The target, protein SCO1/2 from Alphaproteobacteria: MTQNLLLPPRFGLRAARICAAMLFTVTPAFGDHPGENLNQAMVGKEAAFEPIAAREVPEVKWTAPDGDTGSLDAMRGKITVLSFAPDACGSPCDAQQDQLSKTLAALNASAMREMVIFVTLRDTAPAVPAEQNWTAAQLSDVDRLGDTVNAFASVSARKDGAPMVHLLNREGAQVGIFHGSDFEPINLVLYINGLTHQRPHAEPGFWQRITGWFQ

The starting design, a 93-residue minibinder: MKELLSDKRVVAGAYFMLSELKEAIDKGWDTDEVQFVVAVYALLFSERVDLDNPANVKLIERLKEVAGGDFDTPQEVYDAAEKVADDYIKAVS

Backbone model:
Amino acid sequence: MTQNLLLPPRFGLRAARICAAMLFTVTPAFGDHPGENLNQAMVGKEAAFEPIAAREVPEVKWTAPDGDTGSLDAMRGKITVLSFAPDACGSPCDAQQDQLSKTLAALNASAMREMVIFVTLRDTAPAVPAEQNWTAAQLSDVDRLGDTVNAFASVSARKDGAPMVHLLNREGAQVGIFHGSDFEPINLVLYINGLTHQRPHAEPGFWQRITGWFQ
Amino acid sequence: MKELLSDKRVVAGAYFMLSELKEAIDKGWDTDEVQFVVAVYALLFSERVDLDNPANVKLIERLKEVAGGDFDTPQEVYDAAEKVADDYIKAVS
């Protein structure tokens, strides 16, 4: 004997409510999270962008050239833009770092400078970047650099070998990857701003209106 | 490689920026959000103007100053950006 779902109403009433709830919950809920809407918008604008379902990342620790130590856990609360530039990478990483420099300069023109940090990790001690919110450092366990790179890259569907820029939200979760060095700095700027939950990314058509004018 | 904008097109872009700032203000965006829009335009102009022209360099530098400035209200940001646009128009007219 099956228990009536209340329950009474004959299950036709409950089944109808359940079906209606399923219909209503399937579509809007998936589109309403800020990171999901932002990722879908960026897929349409930037070929180098790969959306990543938000995931926890391994702890990463580093030593800056001045002896200061840091970690990804300590970066929580800011948008972290993480790149790896081992010496063997060469020109592809150099080109990517140039694009990151343009991106950060634009972010630093506004209050975004307080909400973002760029981190570049290497196998050797790097020169100190000019920007105060860009840390270039040696991984604390340098023998693990390759494994660390692979831990961040493992979720990517792209196998072209291009260096990756990993986007971590304020909670420290990986949410996206910009591949290589051909991305437009404006697109990374807009994506980083979107991760702060400010209104520009939520405004319908904002990105399209302003970037479309400059087409 | 992107083609450079003519002076006339840069003037039109500056007016378009002001209309976007006004719309944002009317929708209740806060000061930091309106300043971010100015920073975006400074970046976009910097990619499309002739940087050997001092009027264009000054436009970009002053937009960055507005974007990073210390303003109490979104309207003060708009007013500062409007002055930058007006001064540019005079310089290239």

The site was largely helical and hydrophobic. Binder helix 2 lay across target Ala106, Met112, Ile186, Val189 and Leu190 and reached Phe206, Ile210 and Phe214, while binder helix 1 met target Arg209 and Trp213. Target Glu184, Arg199 and Glu203 supplied further charged partners. All structures and changes in binding described here were predicted, and none was measured.

Step 1 made Lys27Gln and Asp30Ser, and simulations predicted that the variant would bind more favorably than the starting design. Binder Lys27, on helix 1, gave up a salt bridge with target Glu203, which the glutamine only grazed, and loop position 30 lost a faint contact with target Arg199. Elsewhere, binder Trp29 gained packing on target Ala202, and binder Val37 and Val40 on target Trp207. That packing may have outweighed the salt bridge, though neither substitution can be credited alone. This variant became the template, the best design so far and the base for further substitutions.

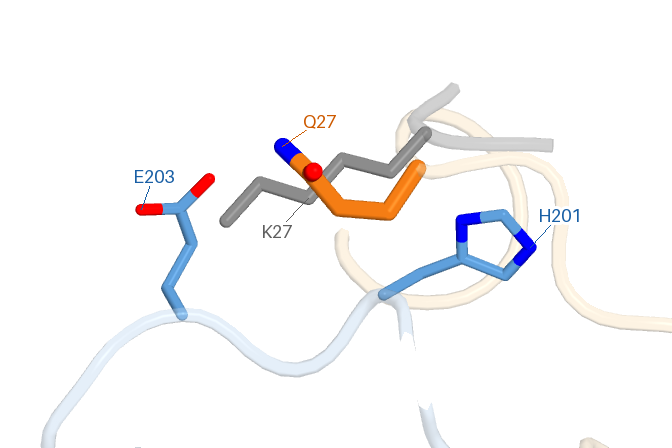
Lys27Gln beside target His201 and Glu203, with the old side chain gray, the new one orange and target residues blue. These views use one predicted model apiece and draw its polar contacts as dashes; the text follows the consensus of the predictions, so the two can differ.

Step 2 evaluated Glu33Gln with Ala39Asn, and the result was predicted to be a far looser binder than the template. Binder Glu33 had formed a salt bridge with target Arg199, and binder Ala39 had brushed target Ala106, Ala109 and Ser110. The variant could not be placed reliably, so lost charge and crowding were only possible causes.

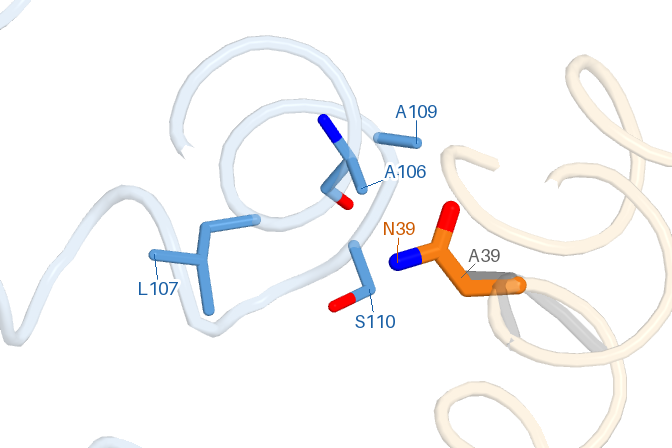
Ala39Asn, overlaid on the template's pose, with target Ala106, Leu107, Ala109 and Ser110.

Step 3 paired Gln27Glu with Glu33Asp, which, per the model, probably impaired recognition severely. No dependable pose emerged. An acid at binder position 27 might have repelled target Glu203, and the shorter aspartate might have fallen short of target Arg199.

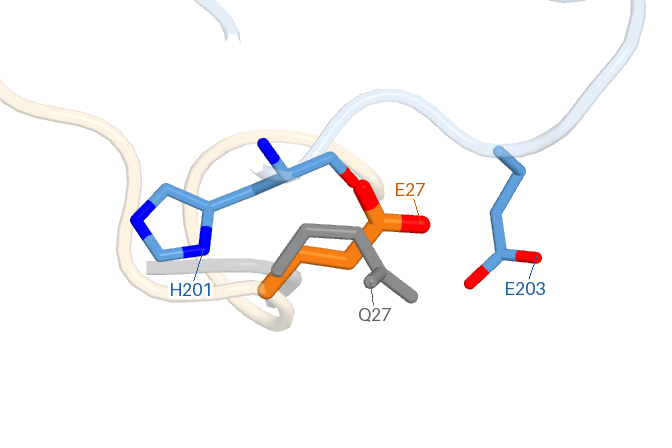
Gln27Glu, overlaid on the template's pose, with target His201 and Glu203.

When Gly13Ile and Asp32Ile were introduced in step 4, predicted binding declined sharply. Both positions had made only glancing contacts. Now binder Ile13 packed against target Trp213 and Phe214, binder Ile32 against target Ala111, and binder Lys64 against target Ala109. These added contacts did not explain the decline.

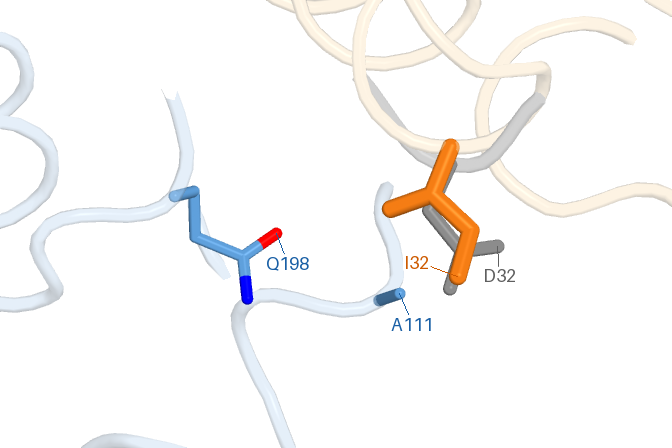
Asp32Ile with target Ala111 and Gln198.

In the step 5 simulations, the variant carrying Glu33Phe and Val37Leu was predicted to bind far less favorably than the template. Binder Glu33 had paired with target Arg199, and binder Val37 had rested on target Phe206 and Trp207. The variant took a different pose in which neither new residue held a contact, suggesting that the bulkier pair did not suit the original arrangement.

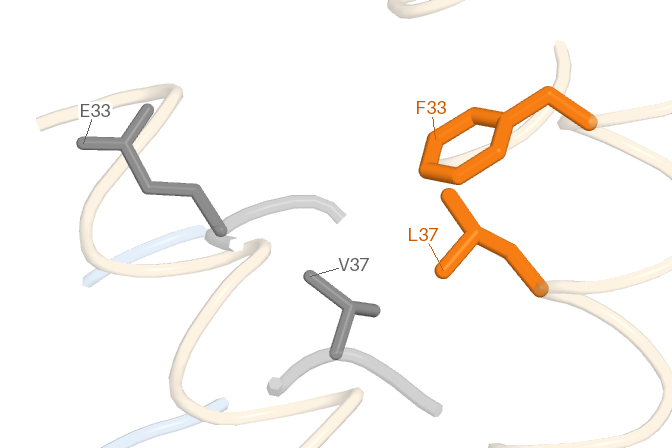
Glu33Phe and Val37Leu, with the template overlaid on the variant's pose and no target residue drawn.

Step 6 tested Asp32Leu with Leu43Glu, giving what was computed to be a much looser binder with no trustworthy pose. Binder Asp32 had only skimmed target Ala111, whereas binder Leu43 had sat against target Ala106 and Ile186. A carboxylate on that nonpolar patch would plausibly be costly to desolvate, although its effect was not isolated.

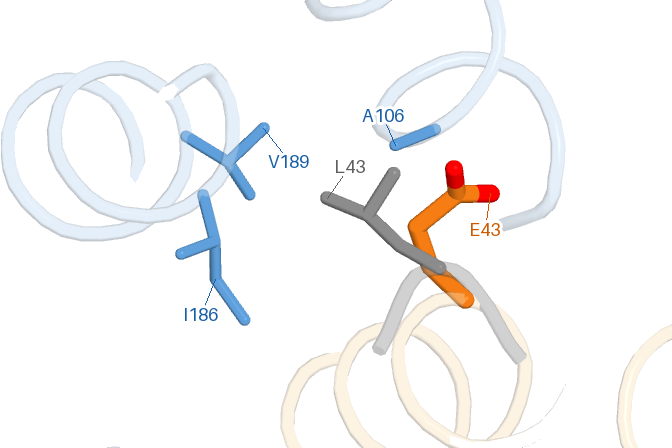
Leu43Glu with target Ala106, Ile186 and Val189.

Per the model, Lys2Arg with Ala12Arg, in step 7, probably did great harm to recognition. Binder Lys2 had lightly touched target Gln215, as had binder Ala12 target Trp213. There may have been no room for arginine beside the tryptophan, but the complex was too uncertain to tell.

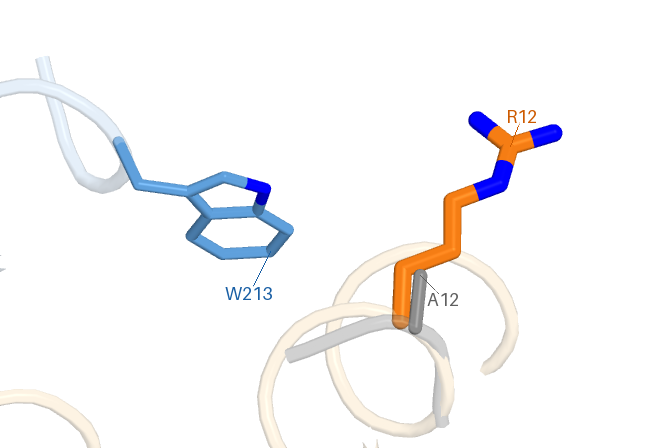
Ala12Arg, overlaid on the template's pose, with target Trp213.

When step 8 put Leu44Pro into the template, modelled binding fell steeply and no credible pose remained. Binder Leu44 had packed against target Ile186 and Phe214. Proline lacks both leucine's reach and a backbone amide hydrogen, so it probably removed packing and disturbed helix 2.

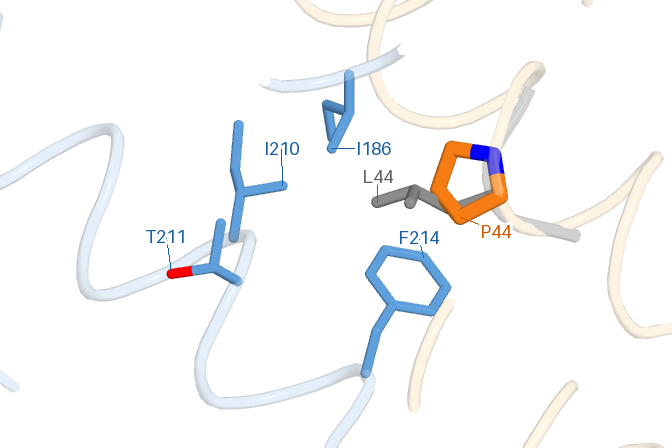
Leu44Pro with target Ile186, Ile210, Thr211 and Phe214.

Step 9 made Glu33Asp alone, and the variant was computed to bind far less favorably than the template, with no reliable placement. Aspartate keeps the charge but is a methylene shorter, so the salt bridge to target Arg199 seemed to need glutamate's length.

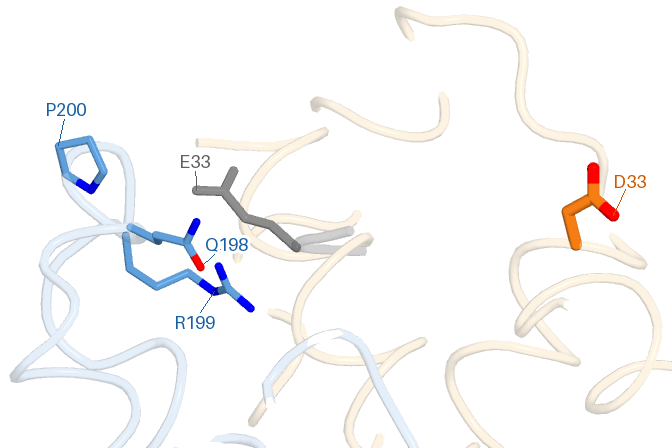
Glu33Asp, overlaid on the template's pose, with target Gln198, Arg199 and Pro200.

Under evaluation in step 10 was Glu23Ser, predicted to give a far looser binder. Binder Glu23 had merely brushed target Phe206 and Arg209, and the serine kept no lasting contact. The pose shifted, however: binder Trp29 and Val37 came off target Trp207, and the salt bridge from binder Glu33 to target Arg199 broke. Glu23 may have supported the interface indirectly.

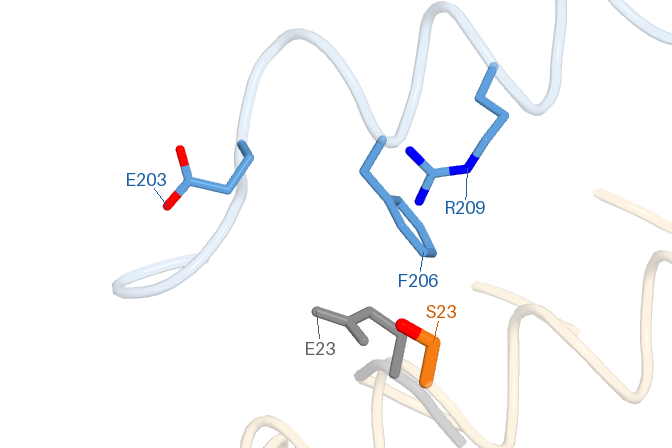
Glu23Ser with target Glu203, Phe206 and Arg209.

Step 11 combined Gln27Lys with Tyr41Phe, and by the model's account recognition probably suffered badly. The lysine restored a starting residue, while binder Tyr41, which had lain against target Ile210 and Phe214, lost its hydroxyl. With the pose unresolved, the contacts offered no explanation.

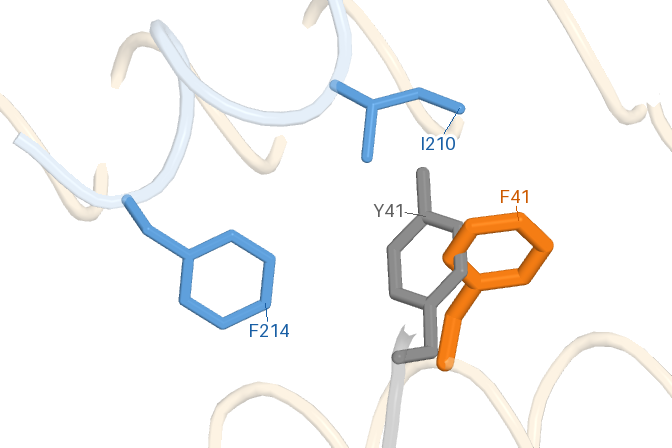
Tyr41Phe, overlaid on the template's pose, with target Ile210 and Phe214.

When Phe16His went in at step 12, computed binding dropped markedly. Binder Phe16 had packed against target Arg209 and Trp213, and histidine kept only the tryptophan. As the pose moved, binder Glu20 lost its packing on target Phe206, and binder Arg48 on target Phe214. The smaller, more polar ring probably seated helix 1 less well.

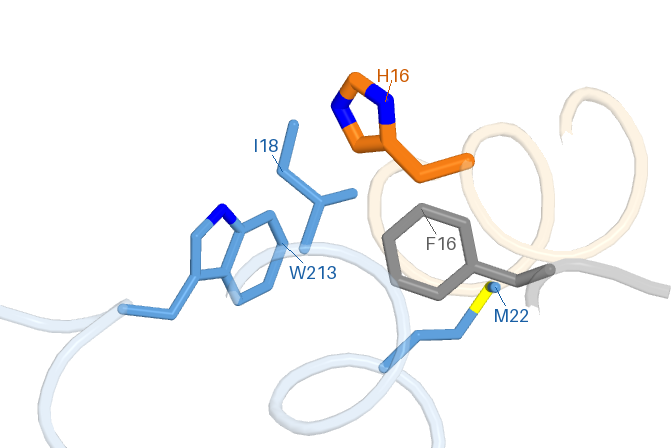
Phe16His with target Ile18, Met22 and Trp213, the template overlaid on the variant's pose.

In the step 13 simulations, the Leu43Phe variant was predicted to bind more favorably than the template. Phenylalanine kept leucine's contacts with target Ala106 and Ile186 and added target Pro185. The broader ring probably covered this nonpolar patch more completely, and the variant became the new template.

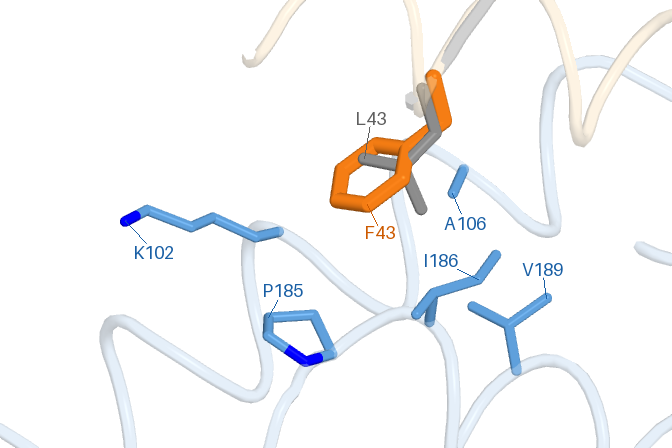
Leu43Phe with target Lys102, Ala106, Pro185, Ile186 and Val189.

Step 14 examined Glu20Met, and the resulting binder was expected to be much looser, with no convincing pose. Binder Glu20 had leaned on target Phe206 and Ile210 while forming a salt bridge with target Arg209. Methionine can offer packing but no charge, which pointed to the salt bridge as the important loss.

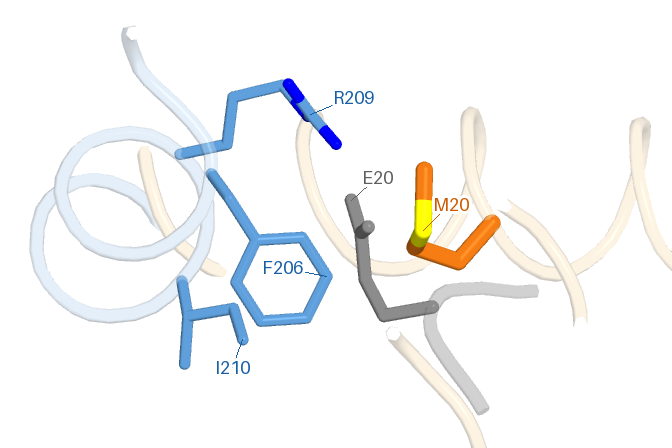
Glu20Met, overlaid on the template's pose, with target Phe206, Arg209 and Ile210.

Per the model, Glu33Trp with Gln35Ile, in step 15, probably weakened recognition greatly. In this template, binder Glu33 lay against target His197 and His201, hydrogen bonding to the latter, and binder Gln35 grazed target Ser110. A bulky indole may have fitted that polar spot poorly, but there was no dependable structure to check.

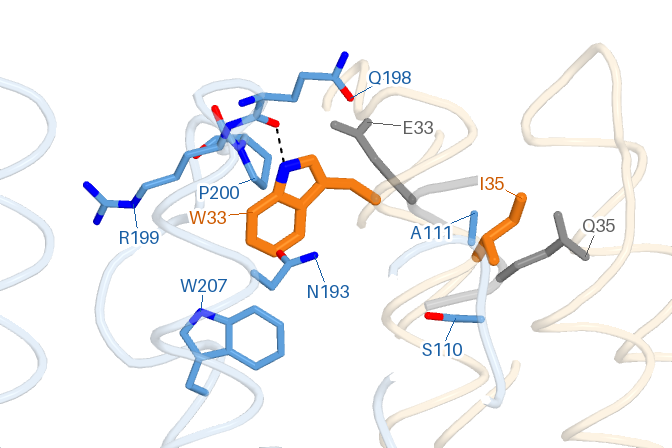
Glu33Trp and Gln35Ile with target Ser110, Ala111, Asn193, Gln198, Arg199, Pro200 and Trp207.

When step 16 introduced Glu33Asp into the Phe43 template, predicted binding held roughly steady. The aspartate hydrogen bonded to target His197 instead of His201, and binder Trp29 lost its packing on target Ala202. The same substitution had been very costly in step 9, so length may have mattered less once the partners were histidines rather than target Arg199. With no clear gain, the template kept Glu33.

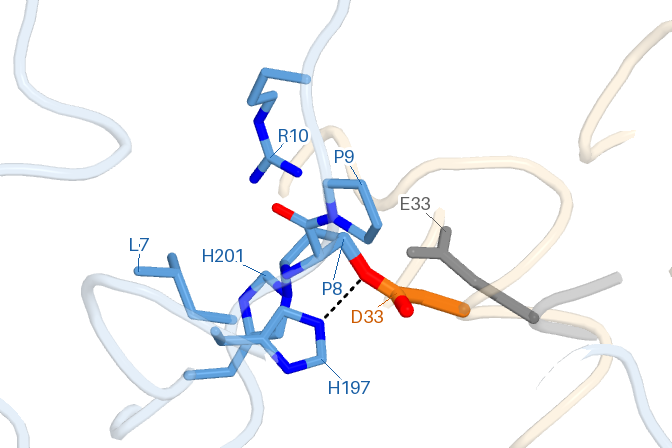
Glu33Asp with target His197, His201 and Leu7 through Arg10.

Step 17 made Leu5Phe and Phe36Asp, and simulations predicted that the variant would bind far less favorably than the template. Binder Phe5 kept target Phe214 and added Trp213. Binder Phe36 had nestled among target Met112, Val189, Leu190, Asn193 and Trp207, whereas the aspartate packed only against Met112 and hydrogen bonded to target Ser110, Asn193 and His197. Binder Phe16 and Lys64 picked up target Ile210 and Ala109 respectively, and binder Arg48 lost its packing on target Phe214. The new contacts probably could not repay the lost hydrophobic burial, though the substitutions were not separated.

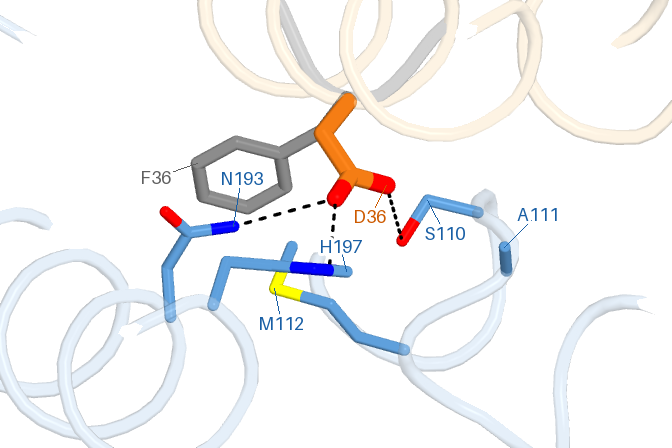
Phe36Asp with target Ser110, Ala111, Met112, Asn193 and His197, the template overlaid on the variant's pose.

The best design overall carried Lys27Gln, Asp30Ser and Leu43Phe. It was predicted to bind far better than the starting design, with a confidently modelled interface.

Its sequence: MKELLSDKRVVAGAYFMLSELKEAIDQGWSTDEVQFVVAVYAFLFSERVDLDNPANVKLIERLKEVAGGDFDTPQEVYDAAEKVADDYIKAVS

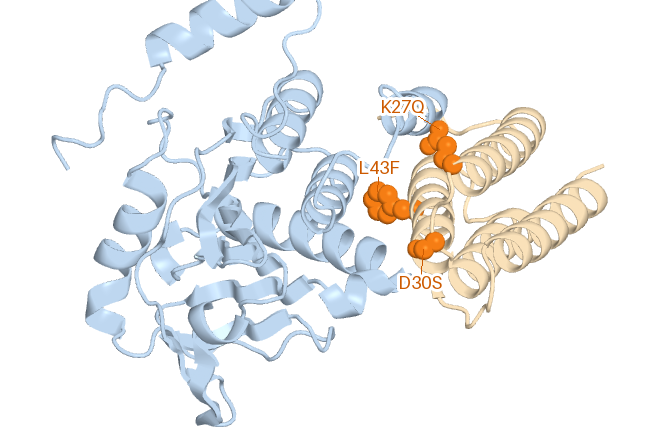
The final complex, with the target pale blue, the binder pale orange and side chains that differ from the start as orange spheres.

The predictions favored a hydrophobic face on binder helix 2: Phe36 against target Met112, Val189 and Leu190, Val37 and Val40 against target Trp207, and Tyr41, Leu44 and Phe45 around target Phe214. At binder position 43, phenylalanine did better than leucine on target Ala106, Pro185 and Ile186. Outside that helix, the favored design placed aromatic Phe16 on target Trp213 and Trp29 on target Phe206 and Trp207.

Among the binder's polar positions, the predictions favored Glu20 facing target Arg209, a retained Glu23, the neutral Gln27 and Ser30 together, and an acid at 33, where glutamate was the safer length. They argued against proline in helix 2 and histidine at 16 and, from paired substitutions only, against acids at 36 or 43 and bulky residues at 12, 13 or 33.